# A nanobody against the strand face of a sulfur carrier protein

The surface this nanobody covers, on a sulfur carrier protein from Bacillales, is made mostly of beta strands and their adjoining loops. It offers a cluster of glutamates, several hydrophobic side chains and a strand edge available for backbone hydrogen bonds.

Target: MKLLVNGQSIEIAQPQVTVQNMLEHFSLSNKIVVVEVDEQIVDKTQYSQFRLQDGAKIELVHFVGGG

Starting nanobody: QWQLVESGGGLVQAGGSLRLSCTASGFTVSTIHMGWYRQTAGNEREWVAAILKSGNTLYADSVKGRFTISRDNAKNTVYLQMNSLKPEDTAVYYCAAPSAREGTPIASVEYWGQGTPVTVSS

Backbone model:
Amino acid sequence: MKLLVNGQSIEIAQPQVTVQNMLEHFSLSNKIVVVEVDEQIVDKTQYSQFRLQDGAKIELVHFVGGG
Amino acid sequence: QWQLVESGGGLVQAGGSLRLSCTASGFTVSTIHMGWYRQTAGNEREWVAAILKSGNTLYADSVKGRFTISRDNAKNTVYLQMNSLKPEDTAVYYCAAPSAREGTPIASVEYWGQGTPVTVSS
């Protein structure tokens, strides 16, 4: 499956990918992030049930400040 | 070169209102995600609100219903309208822009303004 994550083309070698699967692929499953898929915010309670489509546009944003 | 300049801070009584402004140069605010943070002395910066490039907005629980983030693309400016202010809202407020570097899958904050102080008296 091919995804556009923060403007970068990323391929996940799985035919069916949920938001949770994507976060695990990037090792982000335990981080506080905002996930927006095709301009729709995905609530954390939906991550394991939200299925991604091929070519989906995804924004992953971490708003915790660092310095 | 990206720059962020905050303004609109000051002294206000509890229950009052302030509107903070964050004017950007070097980039267009509608093309990135923008956020507001605040910091009290001796503590780490705390996220307050965000506006995504899509226009979606998000708020920390401590400010929901009282604060509103918005933007004016013609002025390249992001606003934080703060209503029903409480003494615990006293902080230096920063606007911030996250950036994703190529090869990283997550956008995190890389750019900060100098901050605008807000004092809420009882």
């Amino acid at each position: 499956m091919k995804l556009l994550v923060n403007g970068q083309s990323i391929e996940i070698a799985q035919p069916q990918v949920t938001v949770q699967n994507m976060l695990e692929h990037f090792s982000l499953s335990n981080k506080i992030v905002v996930v927006e898929v095709d301009e729709q915010i995905v609530d954390k309670t939906q991550y394991s049930q939200f299925r991604l489509q091929d070519g989906a546009k995804i924004e992953l944003v971490h708003f915790v400040g660092g310095g | 070169q990206w720059q962020l300049v905050e303004s609109g801070g000051g002294l206000v009584q509890a229950g009052g209102s302030l509107r903070l402004s964050c004017t950007a140069s070097g980039f267009t605010v509608s093309t990135i995600h923008m956020g507001w943070y605040r910091q009290t002395a001796g503590n780490e910066r705390e996220w307050v609100a965000a506006i995504l490039k899509s226009g979606n907005t998000l708020y920390a629980d401590s400010v929901k219903g009282r604060f509103t983030i918005s933007r004016d693309n013609a002025k390249n400016t992001v606003y934080l309208q703060m209503n029903s202010l409480k003494p615990e809202d006293t902080a230096v407020y920063y606007c911030a822009a996250p950036s994703a570097r190529e090869g990283t899958p997550i956008a995190s904050v890389e750019y900060w303004g100098q901050g605008t102080p807000v004092t809420v008296s009882s």

Every structure and binding outcome here comes from prediction, and nothing has been measured. Numbering is sequential along each chain, with no antibody scheme applied.

At the start, the binder's CDR1 and CDR2 loops meet the glutamates, its framework surrounds target Phe63, and CDR3 follows the strand edge. Each round makes substitutions in the template, meaning the best design so far.

## CDR3 along the strand edge

Round 1 makes A100P/I106V. Binder Ala100 has no steady partner, while Ile106 rests against target Leu28 and His62. For this variant, the predicted strength of binding persists, and the template stays. Val106 keeps both neighbors and adds target Leu60 and Val61, but the wider reach brings the pair no evident benefit.

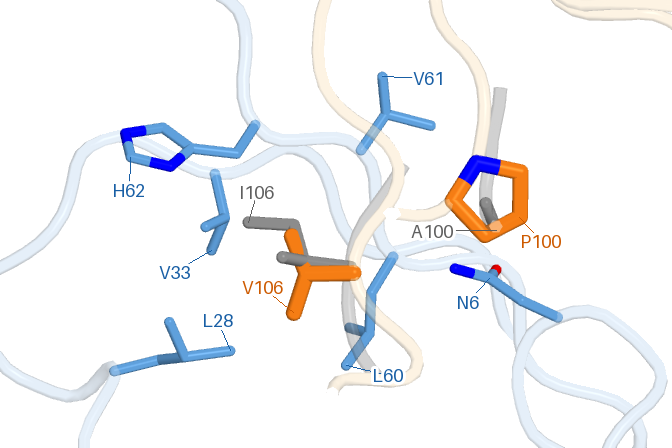
I106V and A100P near target Leu28, Leu60, Val61 and His62, with old side chains gray, new ones orange and target residues blue. These views use one predicted model apiece and draw its polar contacts as dashes; some don't hold up in repeat predictions, and the text doesn't count them.

Round 2 tries P105S/V109L. Binder Pro105 leans on target Phe26 and hydrogen-bonds through its backbone to target Asn6, while binder Val109 grazes target His62. Versus the template, this variant is probably an equally good binder, and it is not kept. Ser105 retains the backbone bond but leaves Phe26, and Leu109 reaches target Phe63, so loss and gain may cancel.

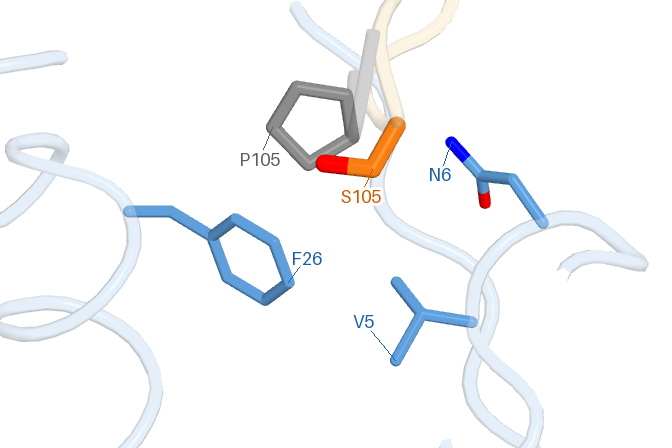
P105S beside target Val5, Asn6 and Phe26.

## The acidic patch and the first half of CDR3

Round 3 brings S54H/P98A. Binder Ser54 hydrogen-bonds to target Glu36 and touches Glu39, and binder Pro98 only brushes target Val61. With S54H/P98A, the binder's predicted hold tightens, making this the new template.

His54 keeps the hydrogen bond and lies against target Glu36, Glu39 and Glu59. Ala98 remains marginal, though binder Ala100 now meets target Asn6. The larger polar ring plausibly fills the acidic patch better, but the two substitutions cannot be credited separately.

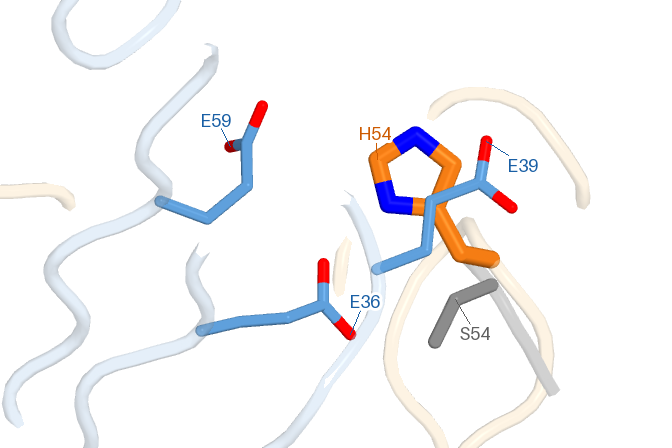
S54H among target Glu36, Glu39 and Glu59.

Round 4 tests T104D, where the binder's threonine makes a backbone hydrogen bond to target Gln8. According to the structural model, T104D leaves binding essentially unaffected, and the template stands. Aspartate makes the same bond, which suggests that the side chain matters little here.

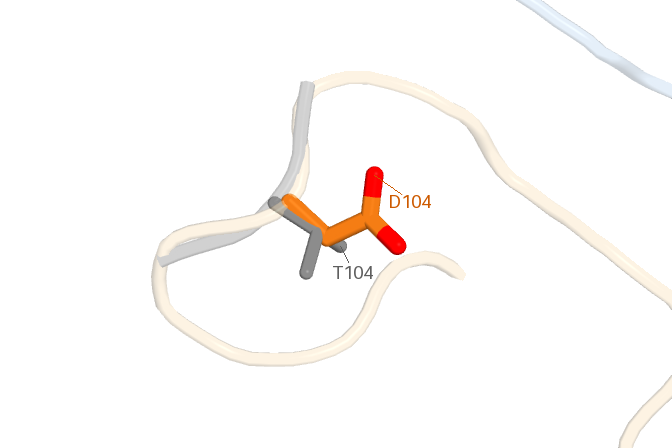
T104D, with no target residue near enough to draw.

Round 5 makes S99T at a binder serine with no lasting target contact. For the S99T variant, the computed strength of binding grows, and it becomes the template. Thr99 has no steady partner either, so contacts do not explain the gain. Its branched side chain might help shape the loop.

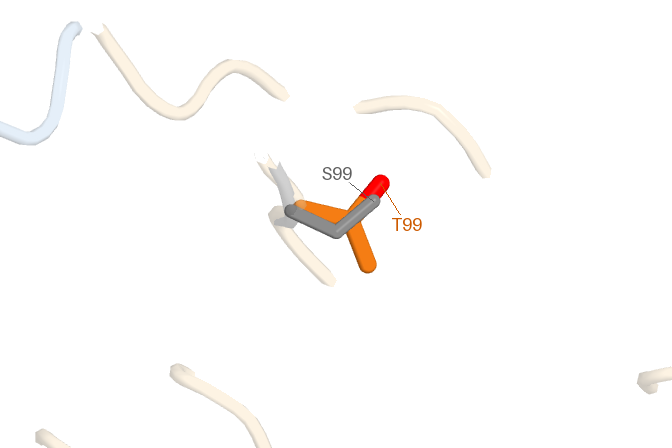
S99T, with no target residue within drawing range.

## Where CDR2 and CDR3 meet the sheet

Round 6 combines L58D/I106V. Binder Leu58 sits on target Val34, and binder Ile106 by now touches target Leu28, Lys31, Val33 and Leu60 through His62. Versus the template, this variant is predicted to be the stronger binder, and both substitutions carry forward.

Asp58 still touches Val34, and Val106 settles against target Phe26, Leu28 and Leu60. Binder Trp47 gains target Ile32 and Val34, binder Leu52 also reaches Val34, and binder Thr104 loses its bond to target Gln8. The changes may let neighboring hydrophobic groups seat more closely.

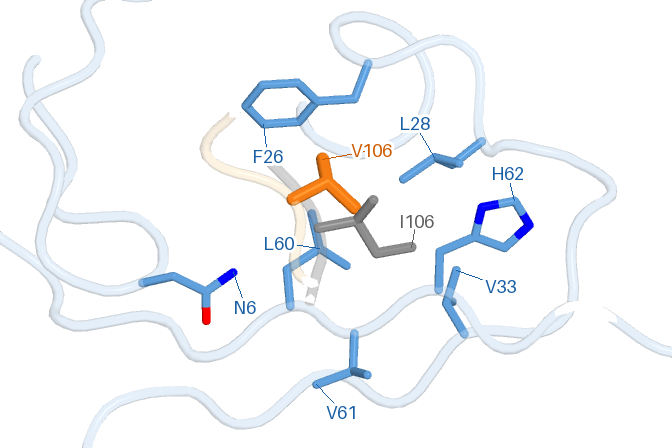
I106V near target Phe26, Leu28, Val33, Leu60, Val61 and His62.

Round 7 introduces K53R/S108E. Binder Lys53 forms a salt bridge with target Glu59, and binder Ser108 skims target His62. With K53R/S108E, the modelled hold on the target tightens, and the variant takes over as template.

Arg53 preserves the salt bridge, while the longer Glu108 lies against His62 and hydrogen-bonds to it. Binder His33 also gains a bond to target Asn6. The added polar contacts are a reasonable explanation, although each substitution's share is unknown.

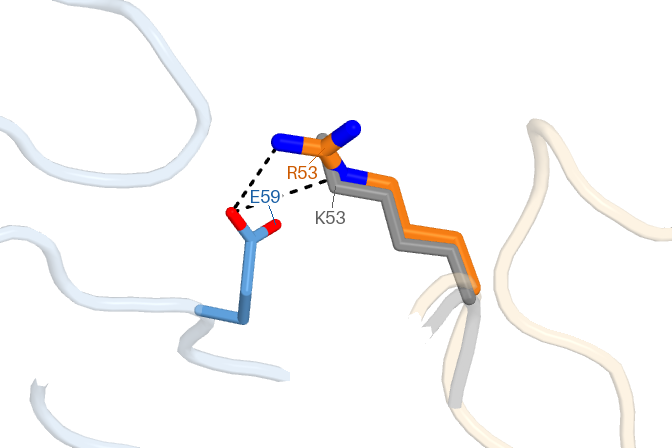
K53R next to target Glu59.

## Around target Asn6 and Gln8

Round 8 tries A100Y/P105N. Binder Ala100 touches target Asn6. Binder Pro105 bonds to that residue through its backbone and nestles among target Val5, Gln8, Ile10 and Phe26. According to the structural model, the pair greatly decreases binding, and it is dropped.

Tyr100 hardly reaches Asn6, and Asn105 gains a hydrogen bond to Gln8 but loses Ile10. The backbone bonds from binder Arg101 and Gly103 to Gln8 disappear, as does the bond from binder His33 to Asn6, suggesting a shifted loop.

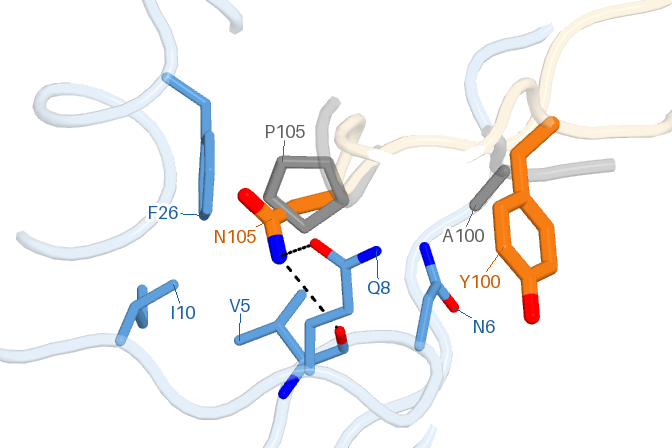
P105N and A100Y with target Val5, Asn6, Gln8, Ile10 and Phe26.

## From target Glu36 to Phe63

Round 9 makes N56H/V109Y. Binder Asn56 hydrogen-bonds to target Glu36 and the Glu39 backbone, and touches Ile41. Binder Val109 lightly brushes target His62 and Phe63. For this variant, predicted binding strength shrinks sharply, so the template stays.

His56 loses the Glu36 hydrogen bond. Tyr109 presses on target Val61 and Phe63, while binder Tyr37 loses Phe63 and binder Trp47 loses target Val34. The missing bond, crowding by the new tyrosine, or both could be responsible.

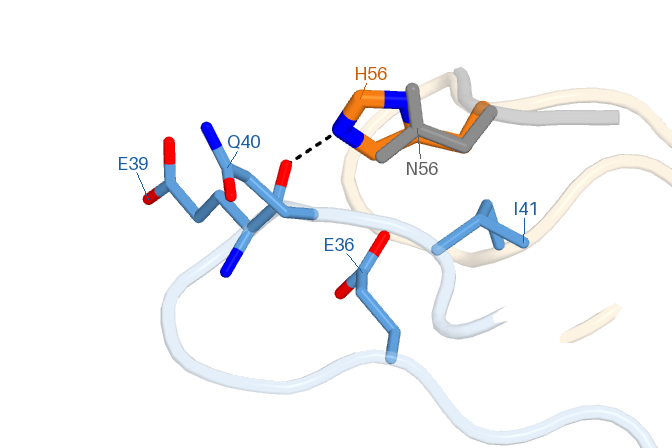
N56H beside target Glu36, Glu39, Gln40 and Ile41.

Round 10 tests L52K/V109I. Binder Leu52 lies across target Val34, Glu36 and Val61, and binder Val109 has the same faint contacts as before. Versus the template, this variant is probably a far weaker binder, and it is set aside. The prediction cannot place it reliably, so there are no new contacts to read. Burying a charged lysine between valines is one possible cause.

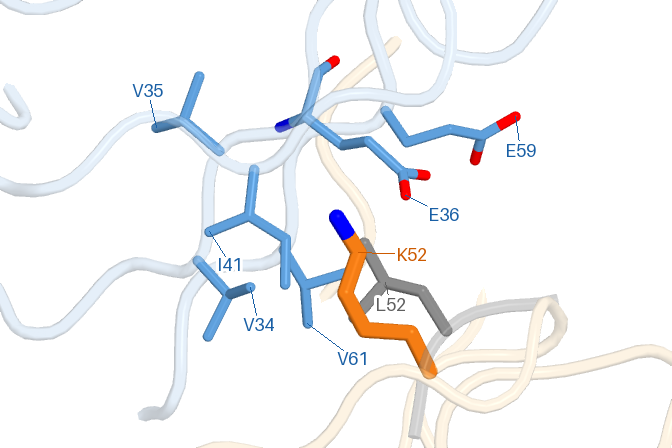
L52K with target Val34, Glu36, Ile41, Glu59 and Val61.

## The arc of CDR3

Round 11 brings P105I/A107Q. Binder Pro105 occupies its niche by target Val5, Gln8, Ile10 and Phe26. Binder Ala107 pairs backbone to backbone with target Leu60 and His62 and touches Val61. With P105I/A107Q, the predicted hold loosens greatly, and neither is kept.

Both new residues retain those contacts, and Gln107 adds target Asn6. However, binder His33 and Ala100 lose Asn6, and binder Arg53 fits less closely against target Glu59. The extra bulk may displace these neighbors, at a cost that gains elsewhere, including a salt bridge from binder Lys64 to target Asp43, do not repay.

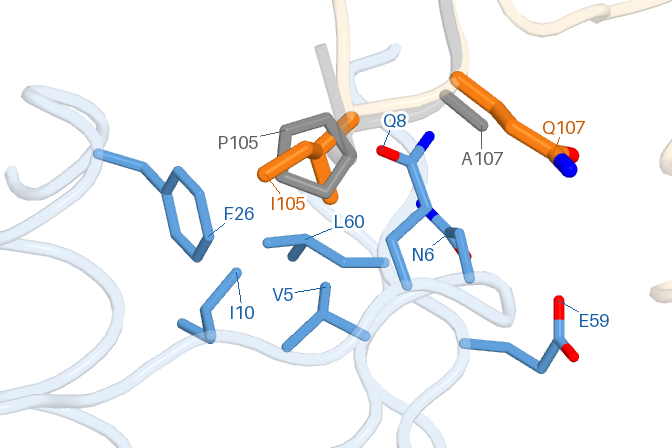
P105I and A107Q near target Val5, Asn6, Gln8, Phe26, Glu59 and Leu60.

Round 12 makes E102L/E110Y. Binder Glu102 just reaches target Gln8, and binder Glu110 has no consistent partner. According to the structural model, the pair decreases binding, leaving the template in place. The replacements are just as uninvolved, and a salt bridge even appears between binder Asp61 and target Lys44. The contacts do not account for the decline.

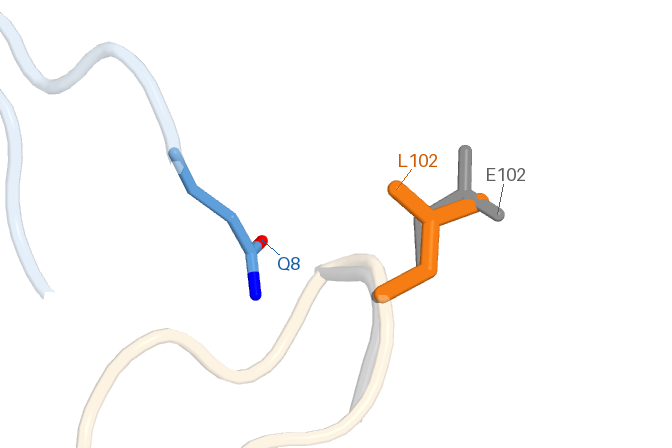
E102L near target Gln8.

Round 13 tries G103Y at a binder glycine whose backbone bonds to target Gln8. For the G103Y variant, computed binding strength shrinks, and glycine stays. The bond survives with tyrosine, so the cause may lie in the loop itself, where glycine allows backbone angles that other residues find costly.

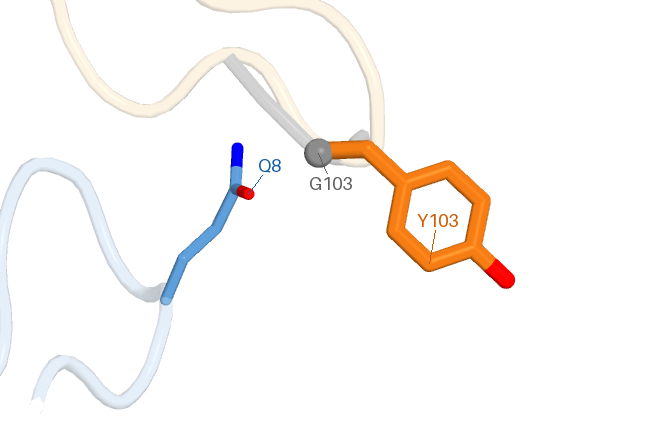
G103Y beside target Gln8.

## The flanks of CDR2 and CDR3

Round 14 tests D58L, restoring leucine where binder Asp58 touches target Val34. Versus the template, D58L is predicted to be the weaker binder, so aspartate remains.

Leu58 adds target Ile41, and CDR3 regains some earlier contacts, but binder Trp47 loses target Ile32 and Val34, and binder His33 loses target Asn6. This single change shows that the predictions prefer Asp58 in its own right, perhaps because it lets Trp47 settle, as in round 6.

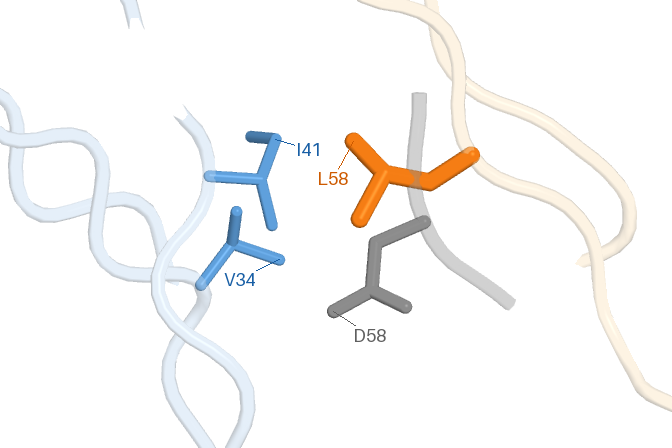
D58L with target Val34 and Ile41.

Round 15 reverses a charge with E102K, at the binder glutamate that grazes target Gln8. With E102K, the expected hold is about unchanged, and the template stays. Lys102 makes the same glancing contact. Charge here seems unimportant, so round 12's decline may stem from the leucine or from E110Y.

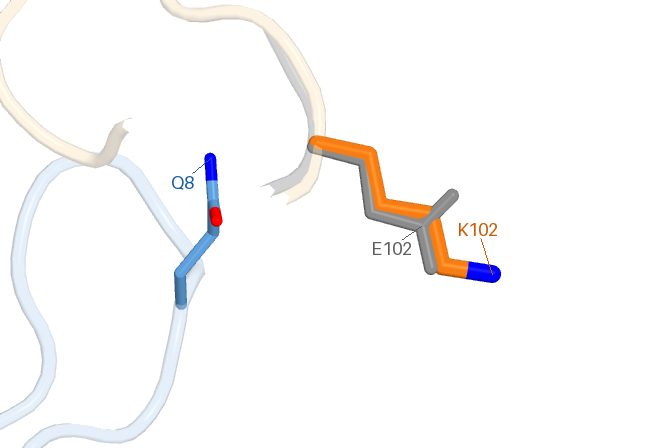
E102K near target Gln8.

Round 16 combines H54N/V109T. Binder His54 spans the target's glutamate patch and bonds to its Glu36, while binder Val109 skims target His62 and Phe63. According to the structural model, the pair leaves binding much as it was, and it is not adopted.

Asn54 keeps only the hydrogen bond. Thr109 pairs with the backbone of target His62 and bonds to that of Val64, which may offset the lost packing.

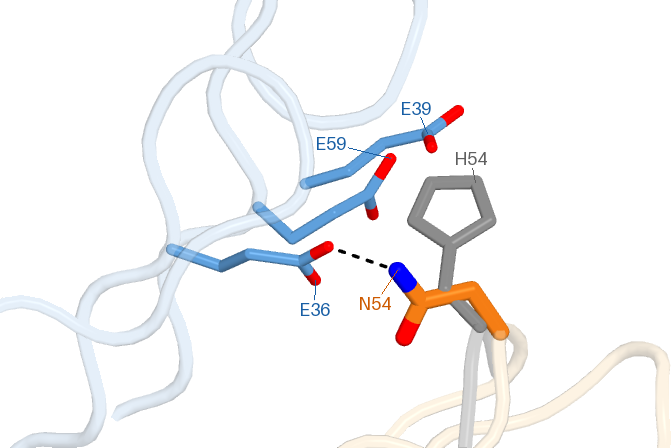
H54N among target Glu36, Glu39 and Glu59.

Round 17 makes A100V/V106I. Binder Ala100 touches target Asn6, and binder Val106 rests on target Phe26, Leu28 and Leu60. For this variant, the predicted strength of binding shrinks, and the template is retained.

Both larger residues keep their partners, yet binder His33 loses its bond to Asn6, and binder Arg101 and Gly103 lose theirs to target Gln8. The same bonds vanish in round 8, hinting that added bulk nudges the loop out of position.

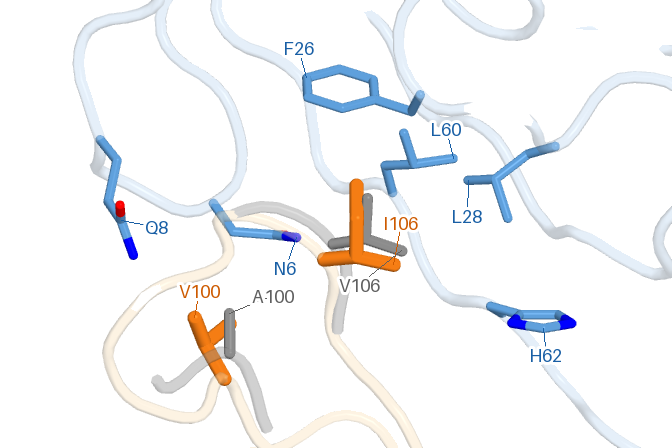
V106I and A100V with target Asn6, Gln8, Phe26, Leu28, Leu60 and His62.

## The whole interface

The best design is the template from round 7, carrying K53R/S54H/L58D/P98A/S99T/I106V/S108E. It is predicted to bind far better than the starting nanobody, with moderate confidence in the modelled interface.

Final nanobody: QWQLVESGGGLVQAGGSLRLSCTASGFTVSTIHMGWYRQTAGNEREWVAAILRHGNTDYADSVKGRFTISRDNAKNTVYLQMNSLKPEDTAVYYCAAATAREGTPVAEVEYWGQGTPVTVSS

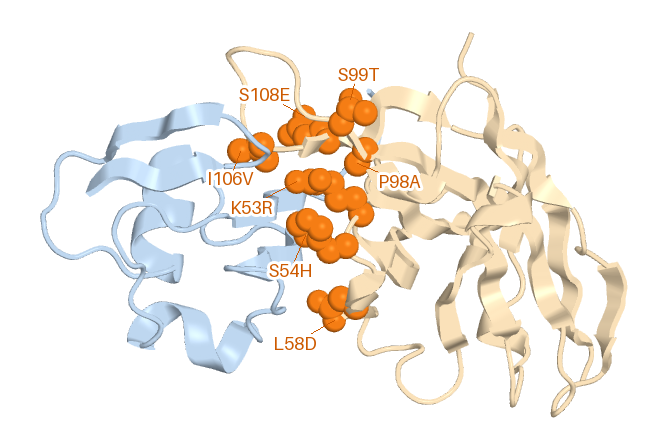
The final complex, with the target pale blue, the binder pale orange and side chains that differ from the start as orange spheres.

Against target Glu36, Glu39 and Glu59, the predictions favor hydrogen-bond donors and a positive charge, supplied by binder His33, Arg53, His54 and Asn56. Beside them, binder Tyr37, Trp47, Ala50 and Leu52 give hydrophobic cover to target Ile32, Val34, Val61 and Phe63. Aspartate is preferred to leucine at binder position 58, despite its nonpolar neighbor, and threonine to serine at 99, despite its lack of contact.

In CDR3, the predictions favor compact residues around a well-bonded backbone. Binder Ala100 meets target Asn6, binder Gly103 bonds to target Gln8, and binder Ala107 pairs with the strand edge. Binder Pro105 and Val106 cover the patch around target Phe26, and binder Glu108 offers a hydrogen bond to target His62.

The predictions disfavor tyrosine at binder position 103. They also disfavor variants with bulky residues at 100 or 107, lysine at 52, N56H/V109Y or E102L/E110Y, although these warnings all come from paired substitutions. Extra contacts alone are a poor guide on this surface, and the favored design preserves both the framework packing and the hydrogen bonds around target Asn6 and Gln8.